A loop-rich protein surface poses a mixed chemical problem. Greasy side chains want to be covered, a negative charge wants a partner, and exposed backbone groups want hydrogen bonds, all within a small area. A binder has to meet these demands together, because a side chain that serves one can crowd its neighbors. The target here is a ubiquitin-like domain-containing protein from bacteria, and the binder is a nanobody, a single antibody domain that makes contact mainly through three variable loops (CDR1 to CDR3). Nothing in these notes was tested at the bench: the structures and the effects on binding are all model predictions.

Target sequence: MTAVDARLPVRVMVTDVWDQVFLTVAPTTTIAELKRHALSEASKRRSVPVADYVVKFKGGQVLDESTTLAALGAVANSPFIVLPARRQPVR

Starting nanobody: QVQLVESGGGLVQAGGSLRLSCAASGRTSSINAMGWFRQAPGKEREFVAAIRLGDGKTYYADSVKGRFTISRDNAKNTVYLQMNSLKPEDTAVYYCAASALRAVLDSADYYNYWGQGTQVTVSS

In silico complex, binder last:
């Protein structure tokens, strides 16, 4: 019998690198924290300008990134998208 | 169980100002955020501004930041949108919206209650 942490596996698509990042995080994790972790994992080299990215959940941008996964109603395997703010890539 | 009624729309010259109002009635204790969306002909409804009712924190679409101000009347269930430096591209039907969610998002899908809309027309 295994003790289960109150943590959520979530999937984060980071569009700049066309990569999915799988994270297991507490429901009290903020969107700001989730964004930072996903960008760090996807970049693999160094910190990225996190403030230049936004987070979408089920088609809507989360405007208050201090909100938690629990307050959003995220569940196990909830998908998130991290993408550059309105300024589009040149390519 | 919540009714929203907009007012204050109209015709204004570019560079001018308008103030929209949205009065909420009914079971208003169930709402946690109020805001404004707009829809121009042939376009999808887009987020303009929102205010979280618990602490008054405000959020704006980039296209209106610095020009529009959302506020609320603490004694009434009314929010306002002060629109300054209006441009022809601001022409749209403006809708008041309210959400039961504690989170604030820019998608219309997360808003439970809607007004009938008020027309704003900005002439060049």
């Amino acid at each position: 019998m295994t003790a289960v942490d109150a943590r959520l596996p979530v999937r984060v698509m980071v569009t700049d690198v066309w990569d999915q990042v799988f994270l297991t995080v507490a429901p009290t994790t903020t969107i700001a924290e989730l964004k930072r972790h996903a960008l760090s994992e996807a970049s693999k080299r160094r910190s990225v300008p996190v403030a230049d990215y936004v987070v979408k959940f089920k088609g809507g941008q989360v405007l208050d990134e201090s909100t938690t996964l629990a307050a959003l109603g995220a569940v196990a395997n909830s998908p998130f998208i991290v993408l550059p703010a309105r300024r589009q890539p040149v390519r | 169980q919540v009714q929203l009624v907009e007012s204050g729309g109209g015709l204004v010259q570019a560079g001018g100002s308008l103030r929209l109002s949205c009065a909420a009635s009914g079971r208003t204790s169930s709402i946690n955020a109020m805001g404004w969306f707009r829809q121009a002909p042939g376009k999808e409804r887009e987020f303009v501004a929102a205010i979280r009712l618990g602490d008054g924190k405000t959020y704006y679409a980039d296209s209106v930041k610095g020009r529009f101000t959302i506020s609320r009347d603490n004694a009434k269930n009314t929010v306002y949108l002060q629109m300054n430096s209006l441009k022809p591209e601001d022409t749209a039907v403006y809708y008041c919206a309210a959400s039961a969610l504690r989170a604030v998002l820019d998608s219309a899908d997360y808003y439970n209650y809607w007004g009938q809309g008020t027309q704003v027309t900005v002439s060049s």

Numbering simply runs along each chain as shown, not by an antibody scheme. On the target, the site includes the hydrophobic residues V62, L63 and L72, the acidic D64, and the exposed backbone around F57, K58 and Q61. In the starting model, the binder's R52 and K57 (both CDR2) formed salt bridges with D64, and Y59 (CDR2) packed against L63 and D64 and hydrogen-bonded to D64. From CDR3, V104, L105 and D106 covered the stretch from G60 to L63, while Y110 hydrogen-bonded to the backbone of F57 and K58. F47, a framework residue, also packed on L63.

Each candidate below changed one or two binder residues and was compared with the reference, the best design up to that point. Try to guess each outcome from the edit before reading on.

## Candidate 1: R52Y + L105Y

R52Y in CDR2 and L105Y in CDR3 were tried together, and the pair ranked worse than the reference, which was kept. R52 had paired its positive charge with the target's D64, and L105 had packed against G60, Q61, V62 and L72. The model could not place either tyrosine reliably, so the new contacts are unknown. A likely factor is that neutral tyrosine cannot replace arginine's salt bridge, but the two edits were not separated.

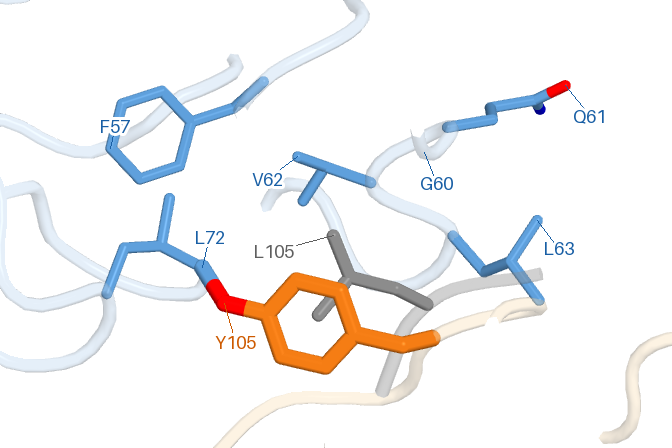
Close-up of L105Y, with the old side chain in gray, the new one in orange and target residues including Q61, V62 and L72 in blue. Each close-up shows one of several predicted models, with close polar atoms joined by dashes; some don't hold up in repeat predictions, and the text doesn't count them.

## Candidate 2: V104A + D106Y

This candidate joined two CDR3 edits, V104A and D106Y. Its predicted affinity fell, and the reference stood. V104 had packed on the target's L63 and shared a backbone-to-backbone hydrogen bond with it. D106 had bonded to the backbone of Q61 and packed on Q61 and L63. Neither new side chain had a trustworthy position. Alanine offers less greasy surface to L63 than valine does, which may have contributed, though the share due to each edit is unknown.

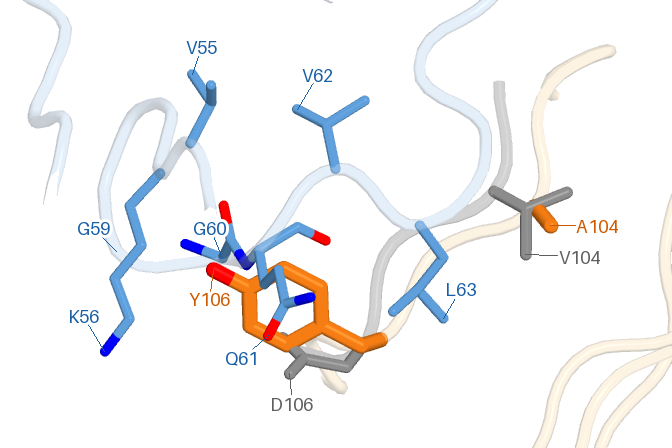
Close-up of V104A and D106Y laid onto the earlier design's pose, with target residues including Q61, V62 and L63.

## Candidate 3: R52Q + Y59M

R52Q and Y59M, both in CDR2, ranked worse as a pair, so neither was carried forward. The original residues converged on the target's D64: R52 through a salt bridge, Y59 through a hydrogen bond and packing that also reached L63. The replacements could not be modelled with confidence. Glutamine has no charge and methionine no hydroxyl, so both edits removed a group that had engaged D64. That is a plausible reason for the drop, with the blame left undivided.

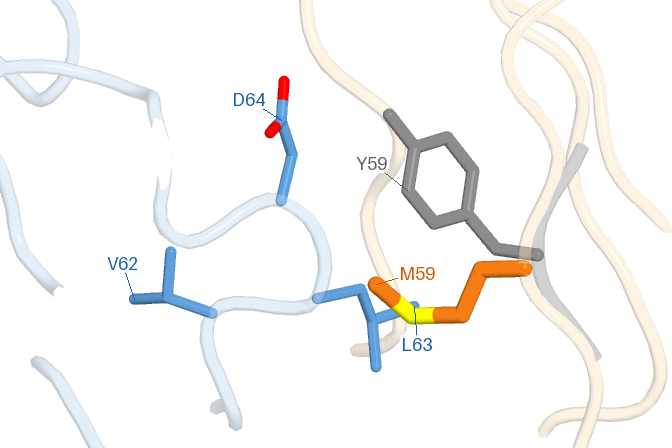
Close-up of Y59M laid onto the earlier design's pose, with target residues V62, L63 and D64.

## Candidate 4: L105S

L105S was a single CDR3 edit that exchanged a greasy side chain for a small polar one. It ranked better and became part of the reference. L105 had packed on the target's G60, Q61, V62 and L72; S105 instead hydrogen-bonded to the backbone of Q61. Nearby, V104 now also packed on D64 and Y110 on L72, while D106 lost its backbone-to-backbone bond with Q61 and its packing on L63. The inference is that a compact hydroxyl suits the polar backbone here better than a bulky hydrophobic group.

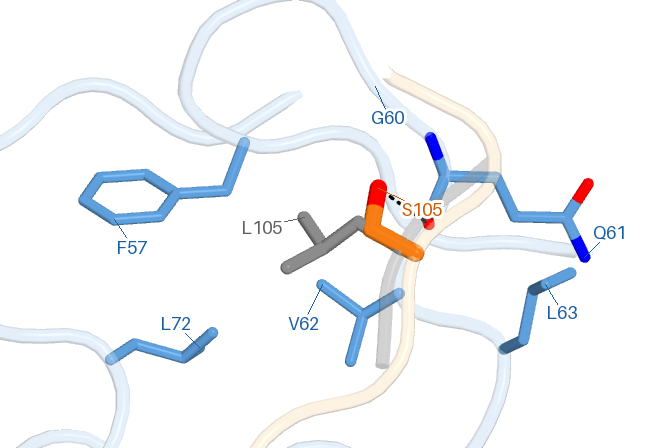
Close-up of L105S beside target residues including G60, Q61, V62 and L72.

## Candidate 5: A103Q

A103Q put a longer, polar side chain into CDR3. Predicted affinity fell sharply, and the reference kept its alanine. A103 had made only light contact with the target's T67 and L72, so little direct binding was at stake. Where the glutamine would sit could not be settled. The size of the drop suggests that this spot has little room for a larger side chain, although the contacts cannot confirm it.

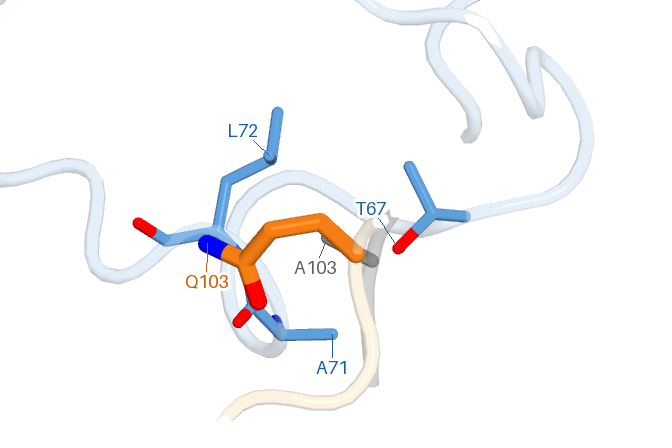
Close-up of A103Q beside target residues T67, A71 and L72.

## Candidate 6: I31L + D106S

I31L in CDR1 was combined with D106S in CDR3. The pair ranked better, and both edits entered the reference. Residue 31 had no lasting contact with the target before or after. At 106, serine kept a side-chain hydrogen bond to the backbone of Q61, regained the backbone-to-backbone bond there and packed on L63. V104 gained a backbone-to-backbone bond with D64, and Y110 exchanged its bond to the F57 backbone for one to L72. Serine's small, neutral hydroxyl may suit this backbone, but the pair was never split, so the credit stays shared.

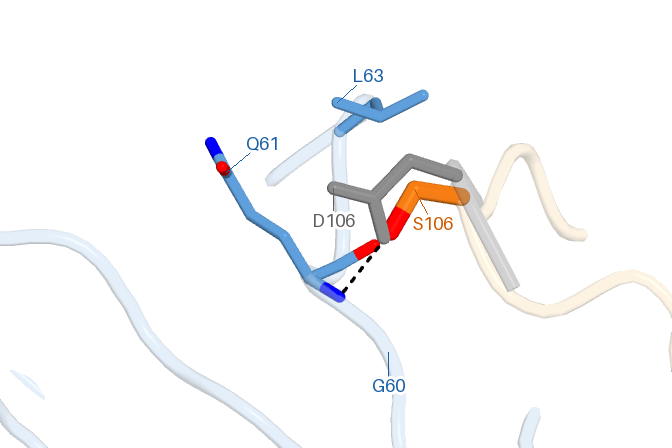
Close-up of D106S beside target residues G60, Q61 and L63.

## Candidate 7: Y110F

Y110F, in CDR3, removed a single hydroxyl group and kept the aromatic ring. The candidate ranked far worse and was dropped. In the reference, Y110 packed on the target's K58 and L72 and hydrogen-bonded to the backbone of L72. F110 still packed on both and added F57, but without a hydroxyl it could not make that bond. R52 also gained packing on D64, and the backbone of R102 a hydrogen bond to T67. Because packing survived, the missing hydroxyl is the likeliest explanation.

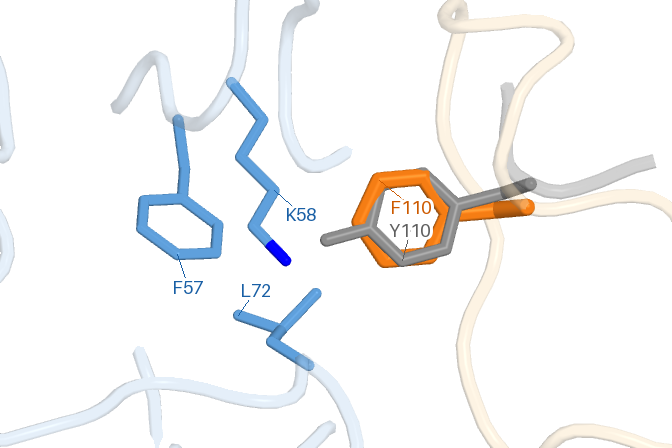
Close-up of Y110F beside target residues F57, K58 and L72.

## Candidate 8: R52N

R52N tested the CDR2 arginine on its own, and predicted affinity fell. The reference therefore retained R52. The arginine's salt bridge with the target's D64 was replaced by a hydrogen bond from N52. The binder's own D55 now also lay near D64, placing two negative charges close together. A neutral asparagine cannot offset that charge as arginine can, which probably accounts for the loss.

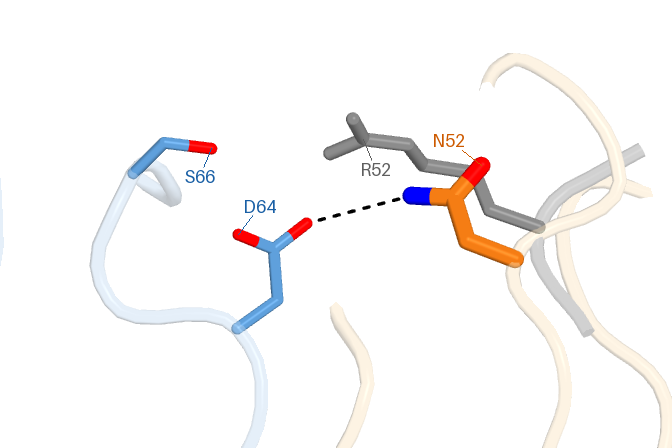
Close-up of R52N beside target residues D64 and S66.

## Candidate 9: K57R + A100W

K57R in CDR2 kept the positive charge, while A100W in CDR3 added a large aromatic ring. Together they ranked worse, and the reference was unchanged. K57 had bridged to D64 in the starting model, but by this stage it had no lasting contact with the target. Neither did A100, and neither replacement made one. The backbone of R102 even gained a hydrogen bond to T67. The contacts do not explain this result.

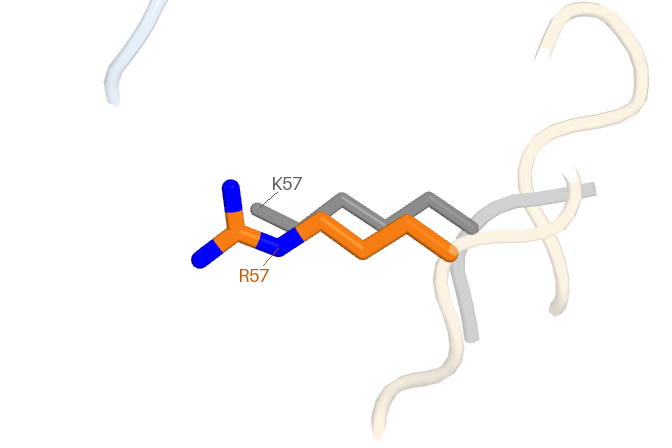
Close-up of K57R, with no target residue near enough to be drawn.

## Candidate 10: R52N + S106T

R52N returned, this time with S106T in CDR3. The pair ranked far worse than the reference, a larger drop than R52N had shown alone against the same design. N52 again exchanged the salt bridge with the target's D64 for a hydrogen bond. T106 kept every contact listed for S106: both hydrogen bonds to Q61 and the packing on L63. The comparison suggests that threonine added a cost, perhaps through its extra methyl group, but the contacts do not show how.

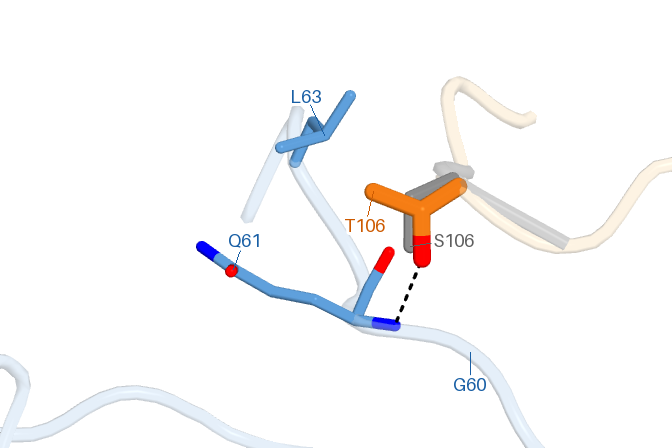
Close-up of S106T beside target residues G60, Q61 and L63.

## Candidate 11: R102M

R102M replaced a charged CDR3 side chain with an uncharged one of similar reach. It ranked worse, and R102 remained in the reference. Both the arginine and the methionine only grazed the target's T67 and A71, so the contacts leave the drop unexplained. The lost positive charge may matter, but no partner for it was seen on the target.

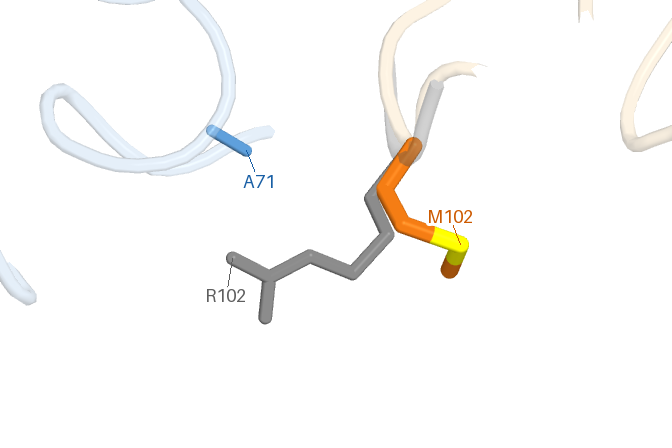
Close-up of R102M beside target residue A71.

## Candidate 12: V104D

V104D placed an acidic side chain in the middle of the CDR3 contact. Predicted affinity fell steeply, and the edit was discarded. V104 had packed on the target's L63 and D64 and formed backbone-to-backbone hydrogen bonds with both. No dependable placement emerged for D104. A negative charge next to D64 should be repelled, which offers a simple reason for the result.

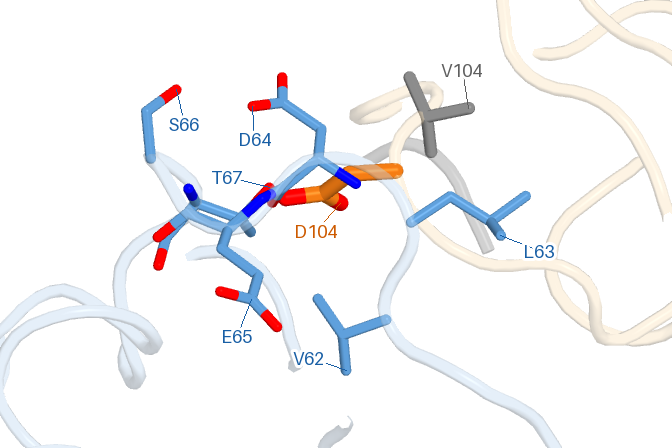
Close-up of V104D laid onto the earlier design's pose, with target residues including L63, D64 and S66.

## Candidate 13: R52N + L101P

R52N appeared once more, now with L101P in CDR3. The combination ranked far worse, again a bigger loss than R52N alone had produced, and the reference held. L101 had no steady contact with the target, and the model was unsure of both new residues. Proline restricts the backbone, so L101P may have disturbed the shape of CDR3. That remains an inference, since L101P was not tried by itself.

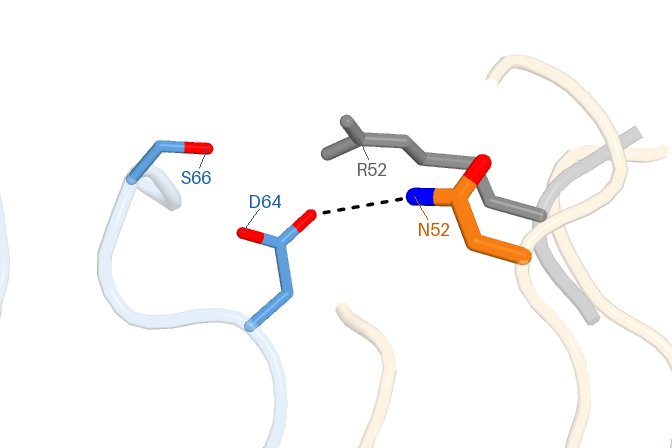
Close-up of R52N beside target residues D64 and S66.

## Candidate 14: Y59W + A103Y

Two larger aromatic side chains came in together: Y59W in CDR2 and A103Y in CDR3. The candidate ranked far worse, despite some added contact. W59 still packed on the target's L63 and D64 and gained a hydrogen bond to the backbone of L63, while Y103 packed on T67 and L72. Meanwhile Y110 lost both its packing on L72 and its bond to that residue's backbone. Y103 may have crowded Y110 away from L72, but the pair cannot show which edit was responsible.

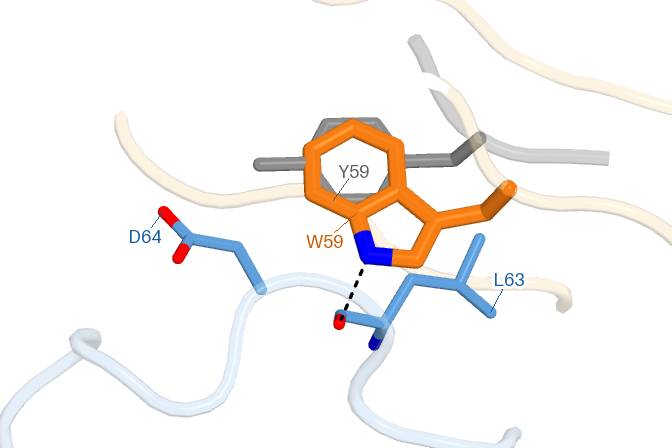
Close-up of Y59W beside target residues L63 and D64.

## Candidate 15: Y59V

Y59V tested this CDR2 position alone, with a smaller side chain that has no ring. It ranked far worse, so Y59 stayed. In the reference, the tyrosine packed on the target's L63 and D64. The valine had no reliable modelled position. With its smaller surface, it probably could not cover those two residues as tyrosine did.

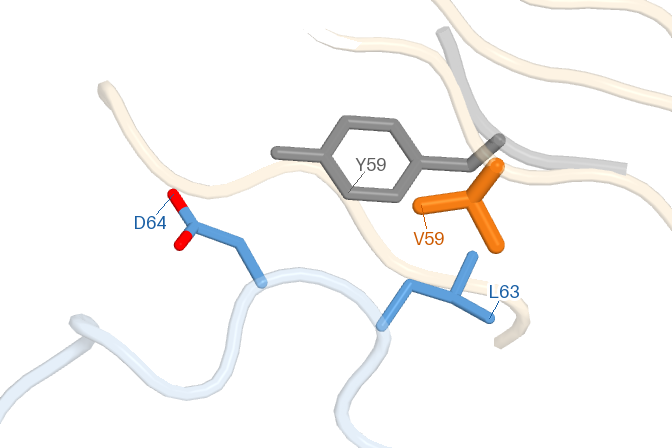
Close-up of Y59V laid onto the earlier design's pose, with target residues L63 and D64.

## Candidate 16: S106K

S106K changed a compact hydroxyl in CDR3 into a long, positively charged side chain. Its predicted affinity was far lower, and the reference kept serine. S106 had hydrogen-bonded to Q61 through both its side chain and its backbone, and had packed on the target's L63. The lysine's position was too uncertain to interpret. Its length and charge are probably a poor match for a place where a small neutral group had fitted.

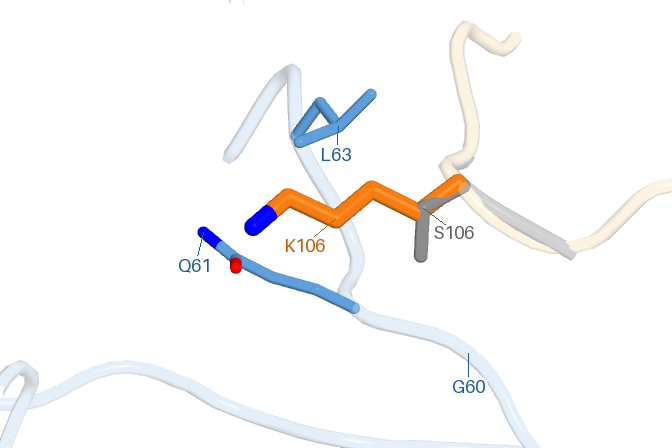
Close-up of S106K laid onto the earlier design's pose, with target residues G60, Q61 and L63.

## Candidate 17: A103Q + S106L

A103Q came back beside S106L, both in CDR3. The pair ranked far worse and left the reference as it was. A103 had lightly touched the target's T67, A71 and L72, and S106 had bonded to Q61 and packed on L63. Neither replacement could be positioned with confidence. Leucine has no polar group to replace serine's side-chain hydrogen bond. Still, A103Q had already done badly alone in an earlier reference, so this test does not isolate S106L.

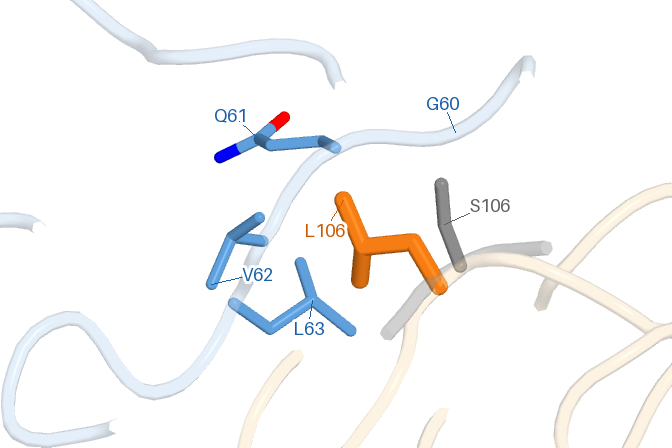
Close-up of S106L laid onto the earlier design's pose, with target residues including Q61, V62 and L63.

## Candidate 18: N32Y

N32Y was a lone edit in CDR1, replacing a small polar side chain with a large aromatic one that carries a hydroxyl. It ranked better and joined the reference. N32 had made no steady contact with the target, whereas Y32 hydrogen-bonded to D64. R52 also gained packing on D64, and the backbone of R102 a hydrogen bond to T67. Tyrosine's longer reach, ending in a polar group, probably let CDR1 take part in holding the acidic residue.

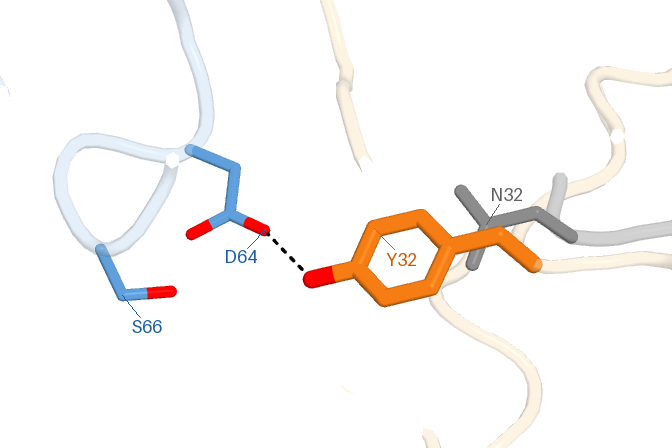
Close-up of N32Y beside target residues D64 and S66.

## Candidate 19: S105L

S105L restored the starting residue at this CDR3 position, now within the improved design. It ranked far worse, and S105 was retained. L105 packed on the target's V62 and L72, but the serine's hydrogen bond to the backbone of Q61 was gone, and Y110 no longer packed on L72. As with L105S, the result suggests that a small polar residue is worth more here than extra greasy contact.

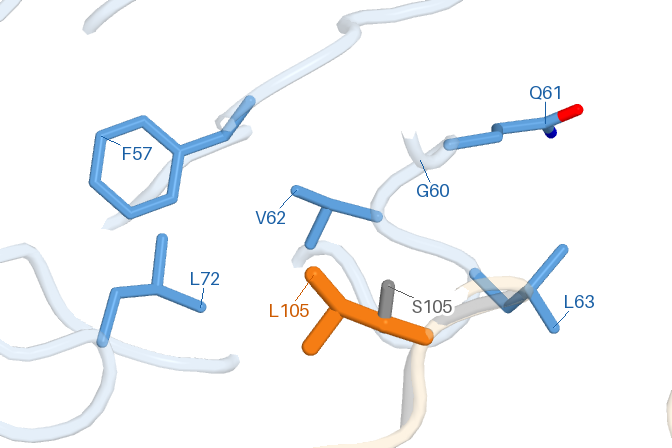
Close-up of S105L beside target residues including Q61, V62 and L72.

## The final design

The best design overall was therefore the reference set by N32Y, which carries I31L, N32Y, L105S and D106S. It ranked far better than the starting nanobody, with moderate confidence in its modelled interface.

Final nanobody: QVQLVESGGGLVQAGGSLRLSCAASGRTSSLYAMGWFRQAPGKEREFVAAIRLGDGKTYYADSVKGRFTISRDNAKNTVYLQMNSLKPEDTAVYYCAASALRAVSSSADYYNYWGQGTQVTVSS

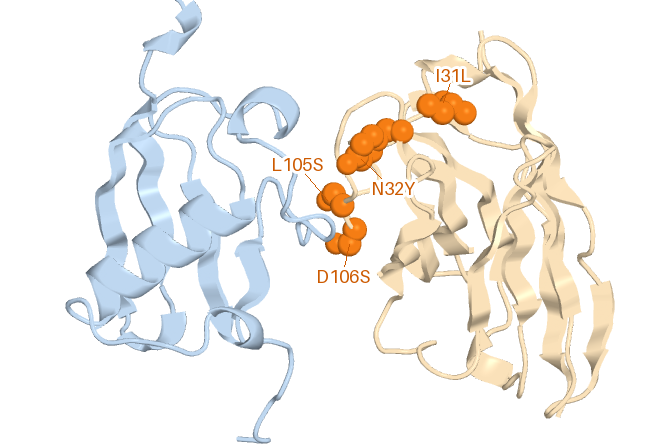
The whole final complex, with the target in pale blue, the binder in pale orange and the side chains that differ from the start as orange spheres.

## What this target wants from a binder

The predictions favor surrounding the target's D64 with complementary groups. At 52, arginine supplies a positive charge; asparagine alone ranked worse, and the tyrosine and glutamine versions also fell, though in pairs. At 32, tyrosine adds a hydrogen bond. At 59, tyrosine covers L63 and D64; valine alone was much poorer, while methionine and tryptophan were tested only in company.

Along the Q61 backbone, the predictions favor small hydroxyl side chains. Serine at 105 is the better supported choice, since it beat leucine in two backgrounds. Serine at 106 arrived with I31L, so its own benefit is less certain, but lysine there was far worse, and threonine and leucine did no better in their pairs.

V104 supplies a modest hydrophobic surface and backbone hydrogen bonds to L63 and D64. An acidic side chain there should be avoided, and alanine fared poorly in a pair. Y110 needs both its ring, to pack on L72, and its hydroxyl, to bond to the L72 backbone. Position 103 favors alanine: glutamine alone was costly, and tyrosine failed alongside Y59W.

The broader lesson is that more contact did not reliably mean a better prediction. What the models favored was a charge facing D64, compact polar groups along Q61, and enough space for Y110 to reach L72.